Variants of a minibinder against a bacterial DUF1653 protein

The target was a bacterial DUF1653 domain-containing protein, with this sequence: MTREIQLYSVYRHFKGNYYYVEDCATDSESGETVVIYRPLYGERRLWVRPLSMFLSAVDRQKYPHAEQEYRFEQIDL

The starting design was an 80-residue minibinder: SIDFSAILAGASRSEIIFHMALAIIGALVLGNEALYRRLKRRLRRSKGMSLDELRRLARSVLEEYEAFVEELRRASDLSQ

In silico complex, binder last:
Amino acid sequence: MTREIQLYSVYRHFKGNYYYVEDCATDSESGETVVIYRPLYGERRLWVRPLSMFLSAVDRQKYPHAEQEYRFEQIDL
Amino acid sequence: SIDFSAILAGASRSEIIFHMALAIIGALVLGNEALYRRLKRRLRRSKGMSLDELRRLARSVLEEYEAFVEELRRASDLSQ
């Protein structure tokens, strides 16, 4: 239970794209914490994803050769 | 031509950092390790800056990155 999200930080998705984490919020219907982030490419629109999914590990059955352990890993800036 | 002063005018600290992050990651993705490291160092040294100081830093960071991108564009045109 040690992974924590860092706001105002860049994360690399295991497929190679980069994202900026803006904030977290609570989904008023589910009660879940969601991460508010946007890609550092394309139109850079805001996206949301449950925190547990954002911090989750790569599915090794589906992606056995992924270079990252986690779906999103922080880039030290 | 991009007007970085206009983009940064009225921007929050988070928005200014976002724009700098775009440039820093752009340098990394495009393979300019020296620029990537230099721009990262500039961002780290920004701790404690006033908002106006941070805007001036960000303008400089974005201008450095854009100069690199333009150099790449010119090199590509010459090779074609």

Every structure and every statement about binding here came from computation, not experiment.

Lys40→Asn was disfavored by the calculation relative to the starting design. From binder helix 3, the lysine had lain against target Leu77 and hydrogen-bonded to the backbone of target Asp76. The variant could not be placed reliably on the target, perhaps because asparagine was too short to reach that loop.

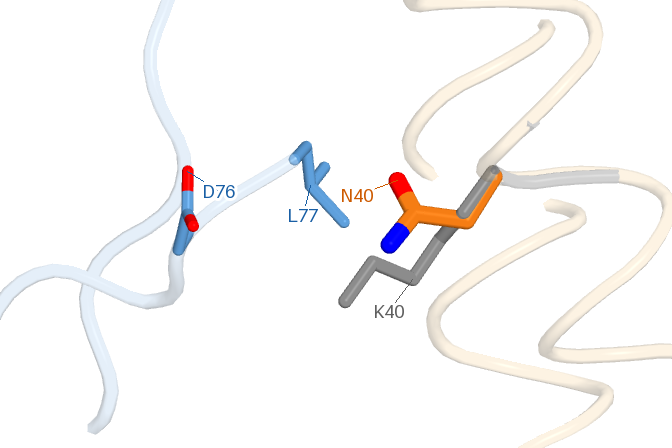
Lys40→Asn is shown near target Asp76 and Leu77, with the old side chain gray, the new one orange and target residues blue. Throughout, dashed lines are the polar contacts of just the one model drawn; a bond that most other predictions lack is treated as absent in the text.

Phe18→Val/Ile25→Tyr underperformed in silico. On binder helix 2, Phe18 had contacted target Tyr20, Arg38, Leu40 and Arg44, while Ile25 had met target Val10, Tyr18 and Leu40. No clear pose emerged, and either the lost ring at 18 or the added bulk at 25 could have been responsible.

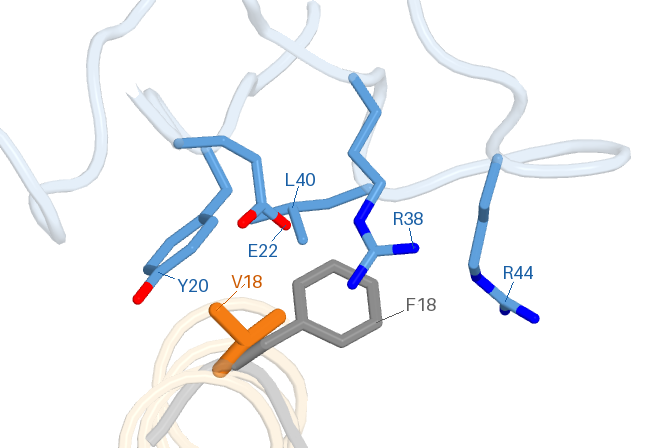
Phe18→Val is overlaid on the earlier pose near target Tyr20, Arg38, Leu40 and Arg44.

Ile25→Arg gave a poorer predicted binder, with an uncertain placement. The isoleucine had covered a largely nonpolar patch of the target, where burying a charge was probably costly.

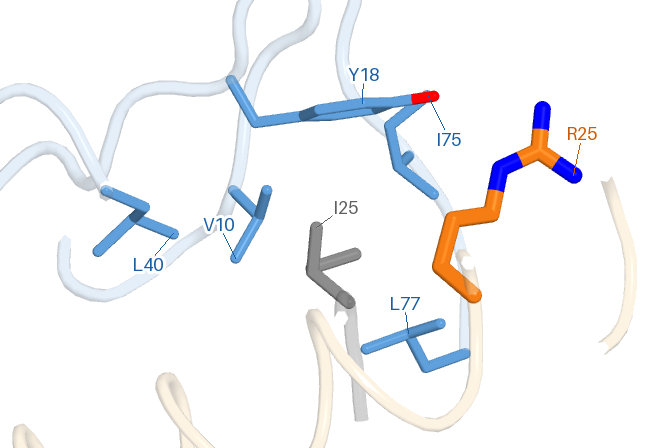
Ile25→Arg appears with target Val10, Tyr18 and Leu40.

Phe18→Arg/Ile25→Val was inferior by the score and yielded no dependable complex. Arginine may have been repelled by target Arg38 and Arg44, and valine offered less surface to the nonpolar patch, but the effects could not be separated.

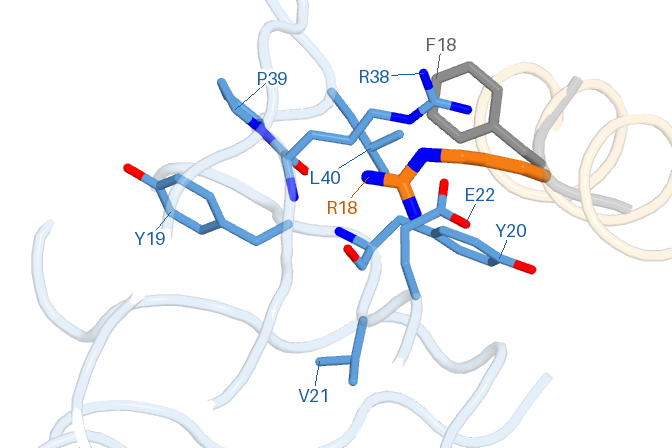
Phe18→Arg is overlaid near target Tyr20, Glu22, Arg38 and Leu40.

Ile25→Gln/Arg44→Leu was computed to be unfavorable, leaving the pose unresolved. The binder's Arg44, on helix 3, had only grazed target Asp76 and Leu77. A polar amide in place of the well-packed Ile25 was thus a plausible cause, though not an isolated one.

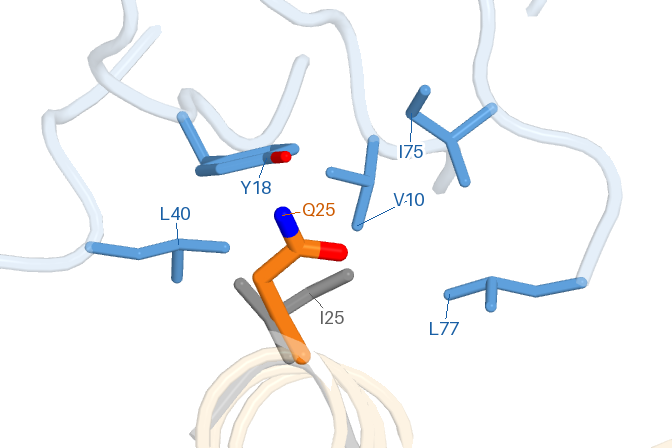
Ile25→Gln is overlaid near target Val10, Tyr18 and Leu40.

The calculation disfavored Tyr36→Asp/Lys40→Ile and found no convincing placement. Binder Tyr36, on helix 3, had lightly touched target Ile75 and Leu77. A new charge near those nonpolar residues may have hurt, as may the loss of the lysine's hydrogen bond.

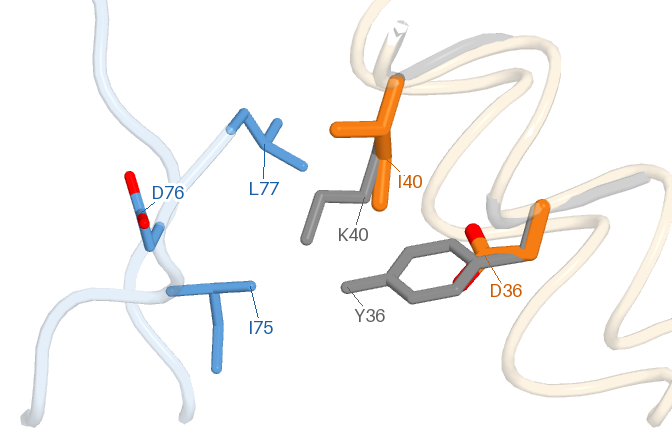
Tyr36→Asp/Lys40→Ile is overlaid near target Ile75, Asp76 and Leu77.

Leu28→Ile/Val29→Phe underperformed the starting design in silico. Both original helix 2 residues had rested against target Tyr18. The variant had no reliable pose although both positions stayed hydrophobic, which suggested that shape mattered around this ring.

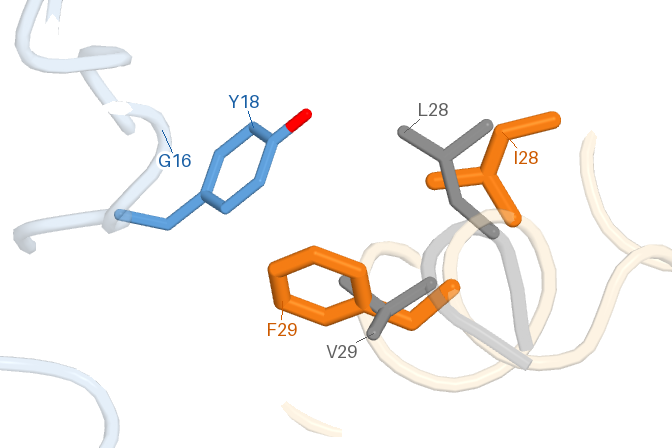
Leu28→Ile/Val29→Phe appears with target Gly16 and Tyr18.

Leu22→Ile was favored by the calculation, and this variant became the incumbent. On binder helix 2, leucine had contacted target Leu40 and Arg44, whereas isoleucine kept only Arg44. The contacts did not explain the gain.

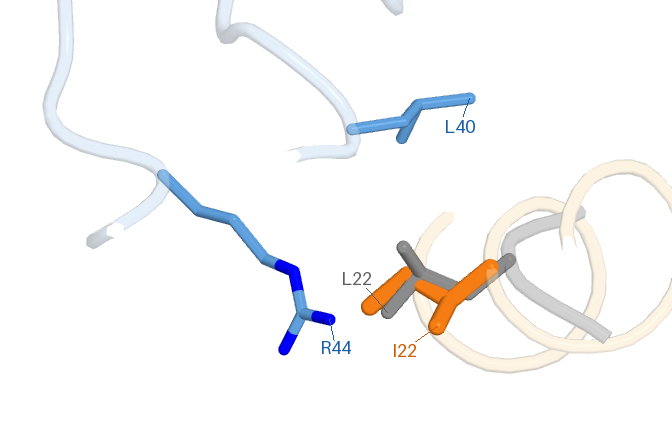
Leu22→Ile appears with target Leu40 and Arg44.

Ser14→Tyr/Ile24→Trp was a far poorer predicted binder than the incumbent. Binder Ser14 had sat against target Tyr8 and hydrogen-bonded to target Tyr20 through both backbone and side chain, while Ile24 had just brushed target Leu77. No credible pose remained, possibly because one or both large rings crowded helix 2 away from the target.

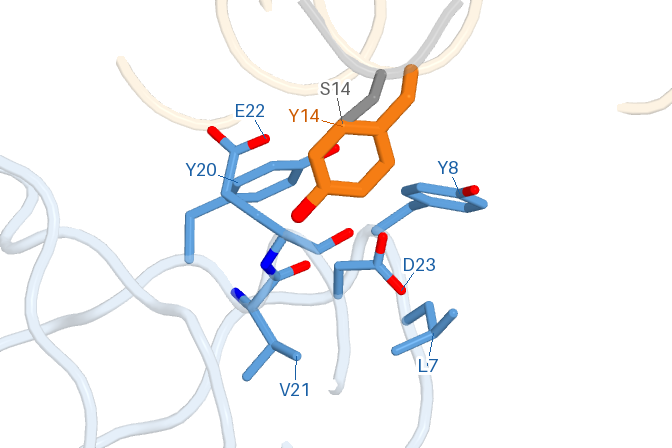
Ser14→Tyr is overlaid near target Tyr8, Tyr20 and Glu22.

Phe18→Gln was computed to be strongly unfavorable, with no well-defined complex. This lone change pointed to a need for the ring, whose flat face suited target Tyr20, Leu40 and the long side chains of Arg38 and Arg44.

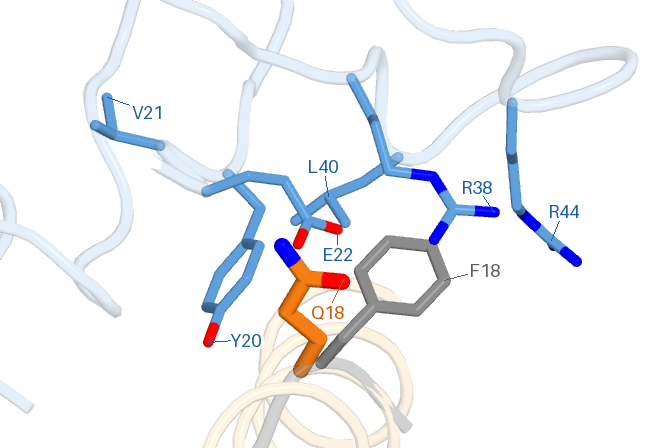
Phe18→Gln is overlaid near target Tyr20, Arg38, Leu40 and Arg44.

Leu43→Phe/Val61→Ile outperformed the incumbent in silico, and both changes were carried forward. Binder position 43, on helix 3, contacted target Leu77 before and after, while position 61, on helix 4, had no consistent target contact either way. The ring may have covered Leu77 better, or isoleucine may have improved the binder's own packing.

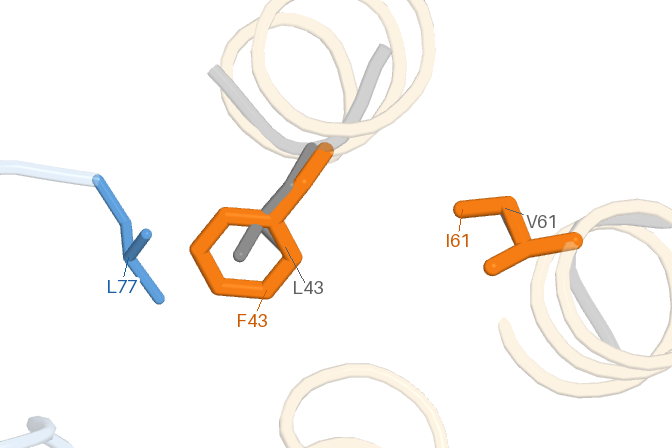
Leu43→Phe/Val61→Ile appears with target Leu77.

Phe18→Pro was far inferior by the score and could not be positioned with confidence. Proline removed the ring that had met target Tyr20 and its neighbors and, lacking a backbone amide hydrogen, probably also disturbed helix 2.

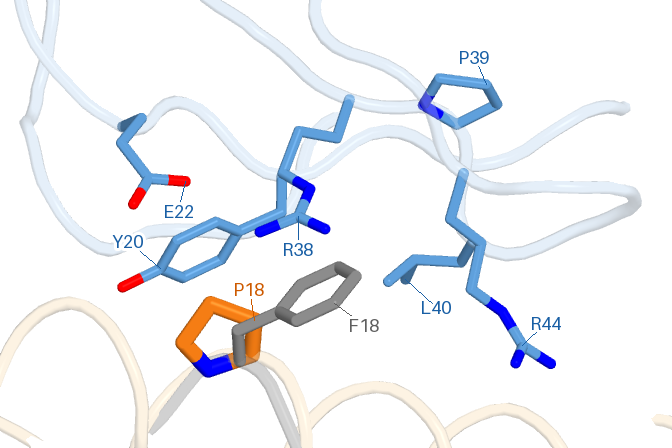
Phe18→Pro is overlaid near target Tyr20, Arg38, Leu40 and Arg44.

Arg37→Glu/Phe43→Tyr was superior by the score and became the incumbent. Tyrosine kept the contact with target Leu77 without adding a hydrogen bond to the target, and binder position 37, also on helix 3, made no lasting target contact in either form. The contacts left open which change helped and why.

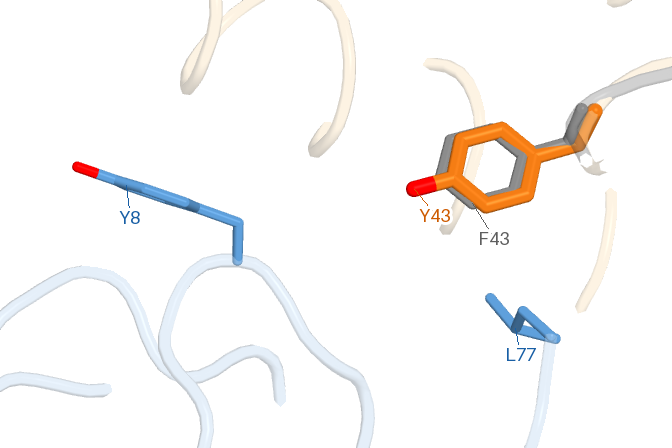
Phe43→Tyr appears with target Tyr8 and Leu77.

Tyr36→Met/Tyr43→Val was heavily disfavored by the calculation, and its placement was uncertain. Binder Tyr36 had only skimmed target Ile75, whereas Tyr43 had leaned on target Leu77. Valine may have fallen short of that leucine, although the methionine could have contributed.

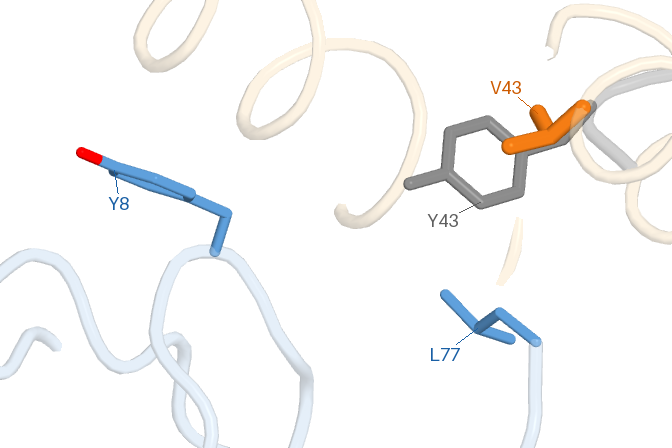
Tyr43→Val is overlaid near target Tyr8 and Leu77.

Lys40→Tyr underperformed in silico by a wide margin. Tyrosine contacted target Leu77 as lysine had, but binder Arg44 lost the hydrogen bonds it had by then formed to the backbone of target Asp76 and Leu77, and binder Leu28 left target Tyr18. The rigid ring may have shifted the binder enough to spoil contacts elsewhere.

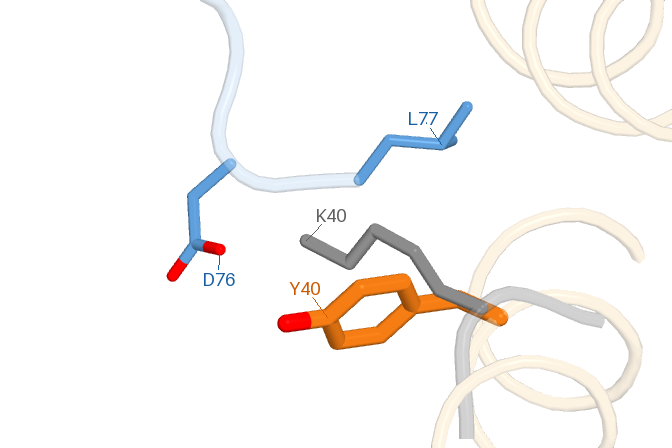
Lys40→Tyr appears with target Asp76 and Leu77.

Ser5→Asp/Phe18→Tyr was computed to be roughly neutral and was not retained. The binder's new tyrosine preserved the phenylalanine's contacts and hydrogen-bonded to the backbone of target Pro39, while binder Ile22 gained contact with target Leu40. Position 5, on helix 1, had no steady partner on the target before or after. Keeping the ring seemed to matter more than adding to its contacts.

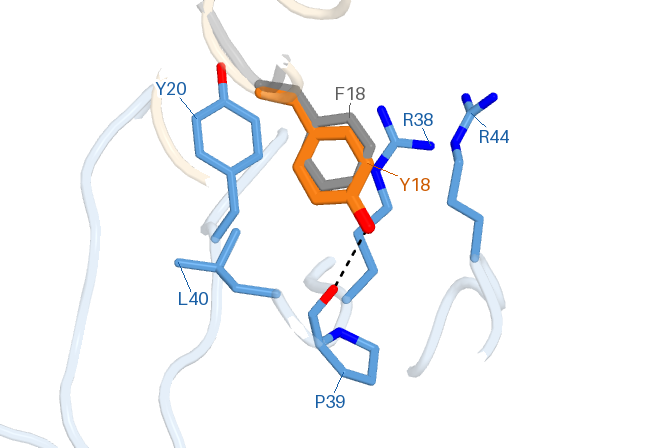
Phe18→Tyr appears with target Tyr20, Arg38, Pro39, Leu40 and Arg44.

Ser14→Val produced a much poorer predicted binder. Valine touched target Tyr8, Tyr20 and Glu22 and kept the backbone hydrogen bond to Tyr20, but the side-chain bond was gone. Extra packing apparently could not substitute for a small residue bearing a hydroxyl.

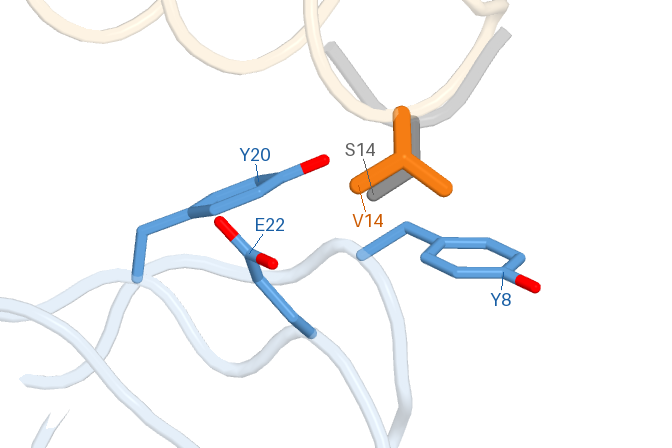
Ser14→Val appears with target Tyr8, Tyr20 and Glu22.

Ile22→Ser was about level by the score, so the incumbent stood. Serine hydrogen-bonded to target Arg44 instead of packing against it. Elsewhere, the binder's own Arg44 gained a salt bridge with target Asp76, and binder Ala21 lost contact with target Leu40. These gains and losses may have canceled.

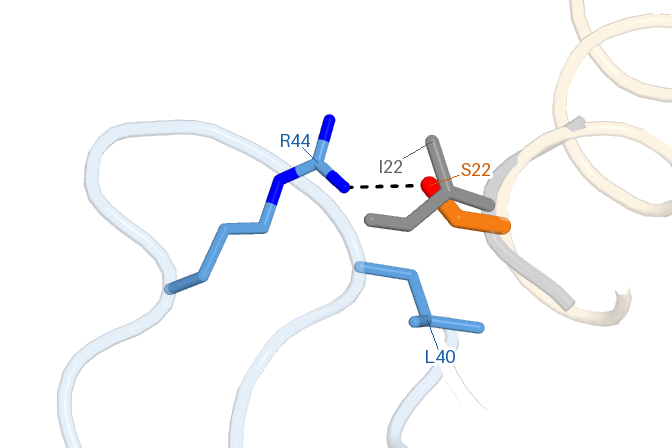
Ile22→Ser appears with target Leu40 and Arg44.

The calculation strongly disfavored Phe18→Asp/Val29→Ala and gave no trustworthy pose. Any attraction of aspartate to target Arg38 and Arg44 was apparently too little to offset removing the ring and shortening a side chain that had met target Tyr18.

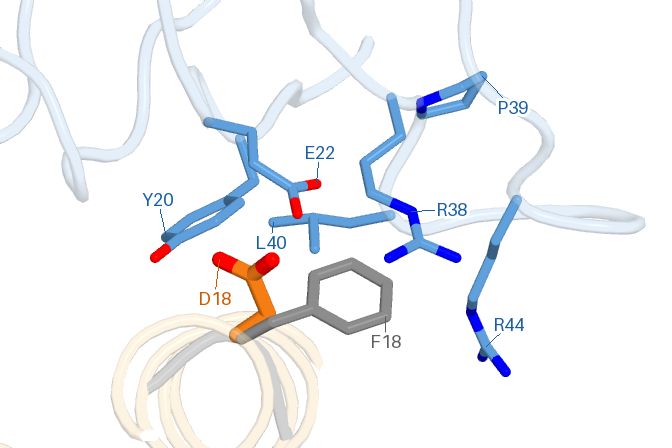
Phe18→Asp is overlaid near target Tyr20, Arg38, Leu40 and Arg44.

The best design overall carried Leu22→Ile/Arg37→Glu/Leu43→Tyr/Val61→Ile and was a far better predicted binder than the start. Its sequence was: SIDFSAILAGASRSEIIFHMAIAIIGALVLGNEALYERLKRRYRRSKGMSLDELRRLARSILEEYEAFVEELRRASDLSQ

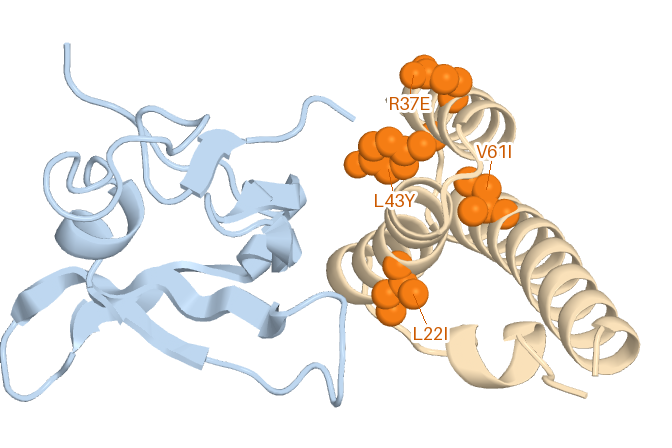
The final complex is shown with the target pale blue, the binder pale orange and side chains that differ from the start as orange spheres.

Against this target, the predictions favored a mostly nonpolar helix laid across the strand residues Tyr8, Val10, Tyr18 and Tyr20 and the loop residue Leu40. On that binder helix they preferred a small, hydrogen-bonding serine at 14, an aromatic ring at 18 (phenylalanine, with tyrosine tolerated) and isoleucine at 25, supported by Ile17, Ala21, Leu28 and Val29. Position 22 was more permissive, with isoleucine ahead of leucine and serine about equal to isoleucine. On helix 3, the favored arrangement put Lys40 and an aromatic residue at 43 against target Leu77, with binder Arg44 bonding to the backbone of target Asp76 and Leu77, although the evidence for position 43 came only from paired changes.

The predictions argued against nonaromatic residues at binder position 18, charged or polar ones at 25, larger ones at 14 and the replacements tried for Lys40. They also gave no assurance that an added contact would help, particularly when an existing hydrogen bond was lost.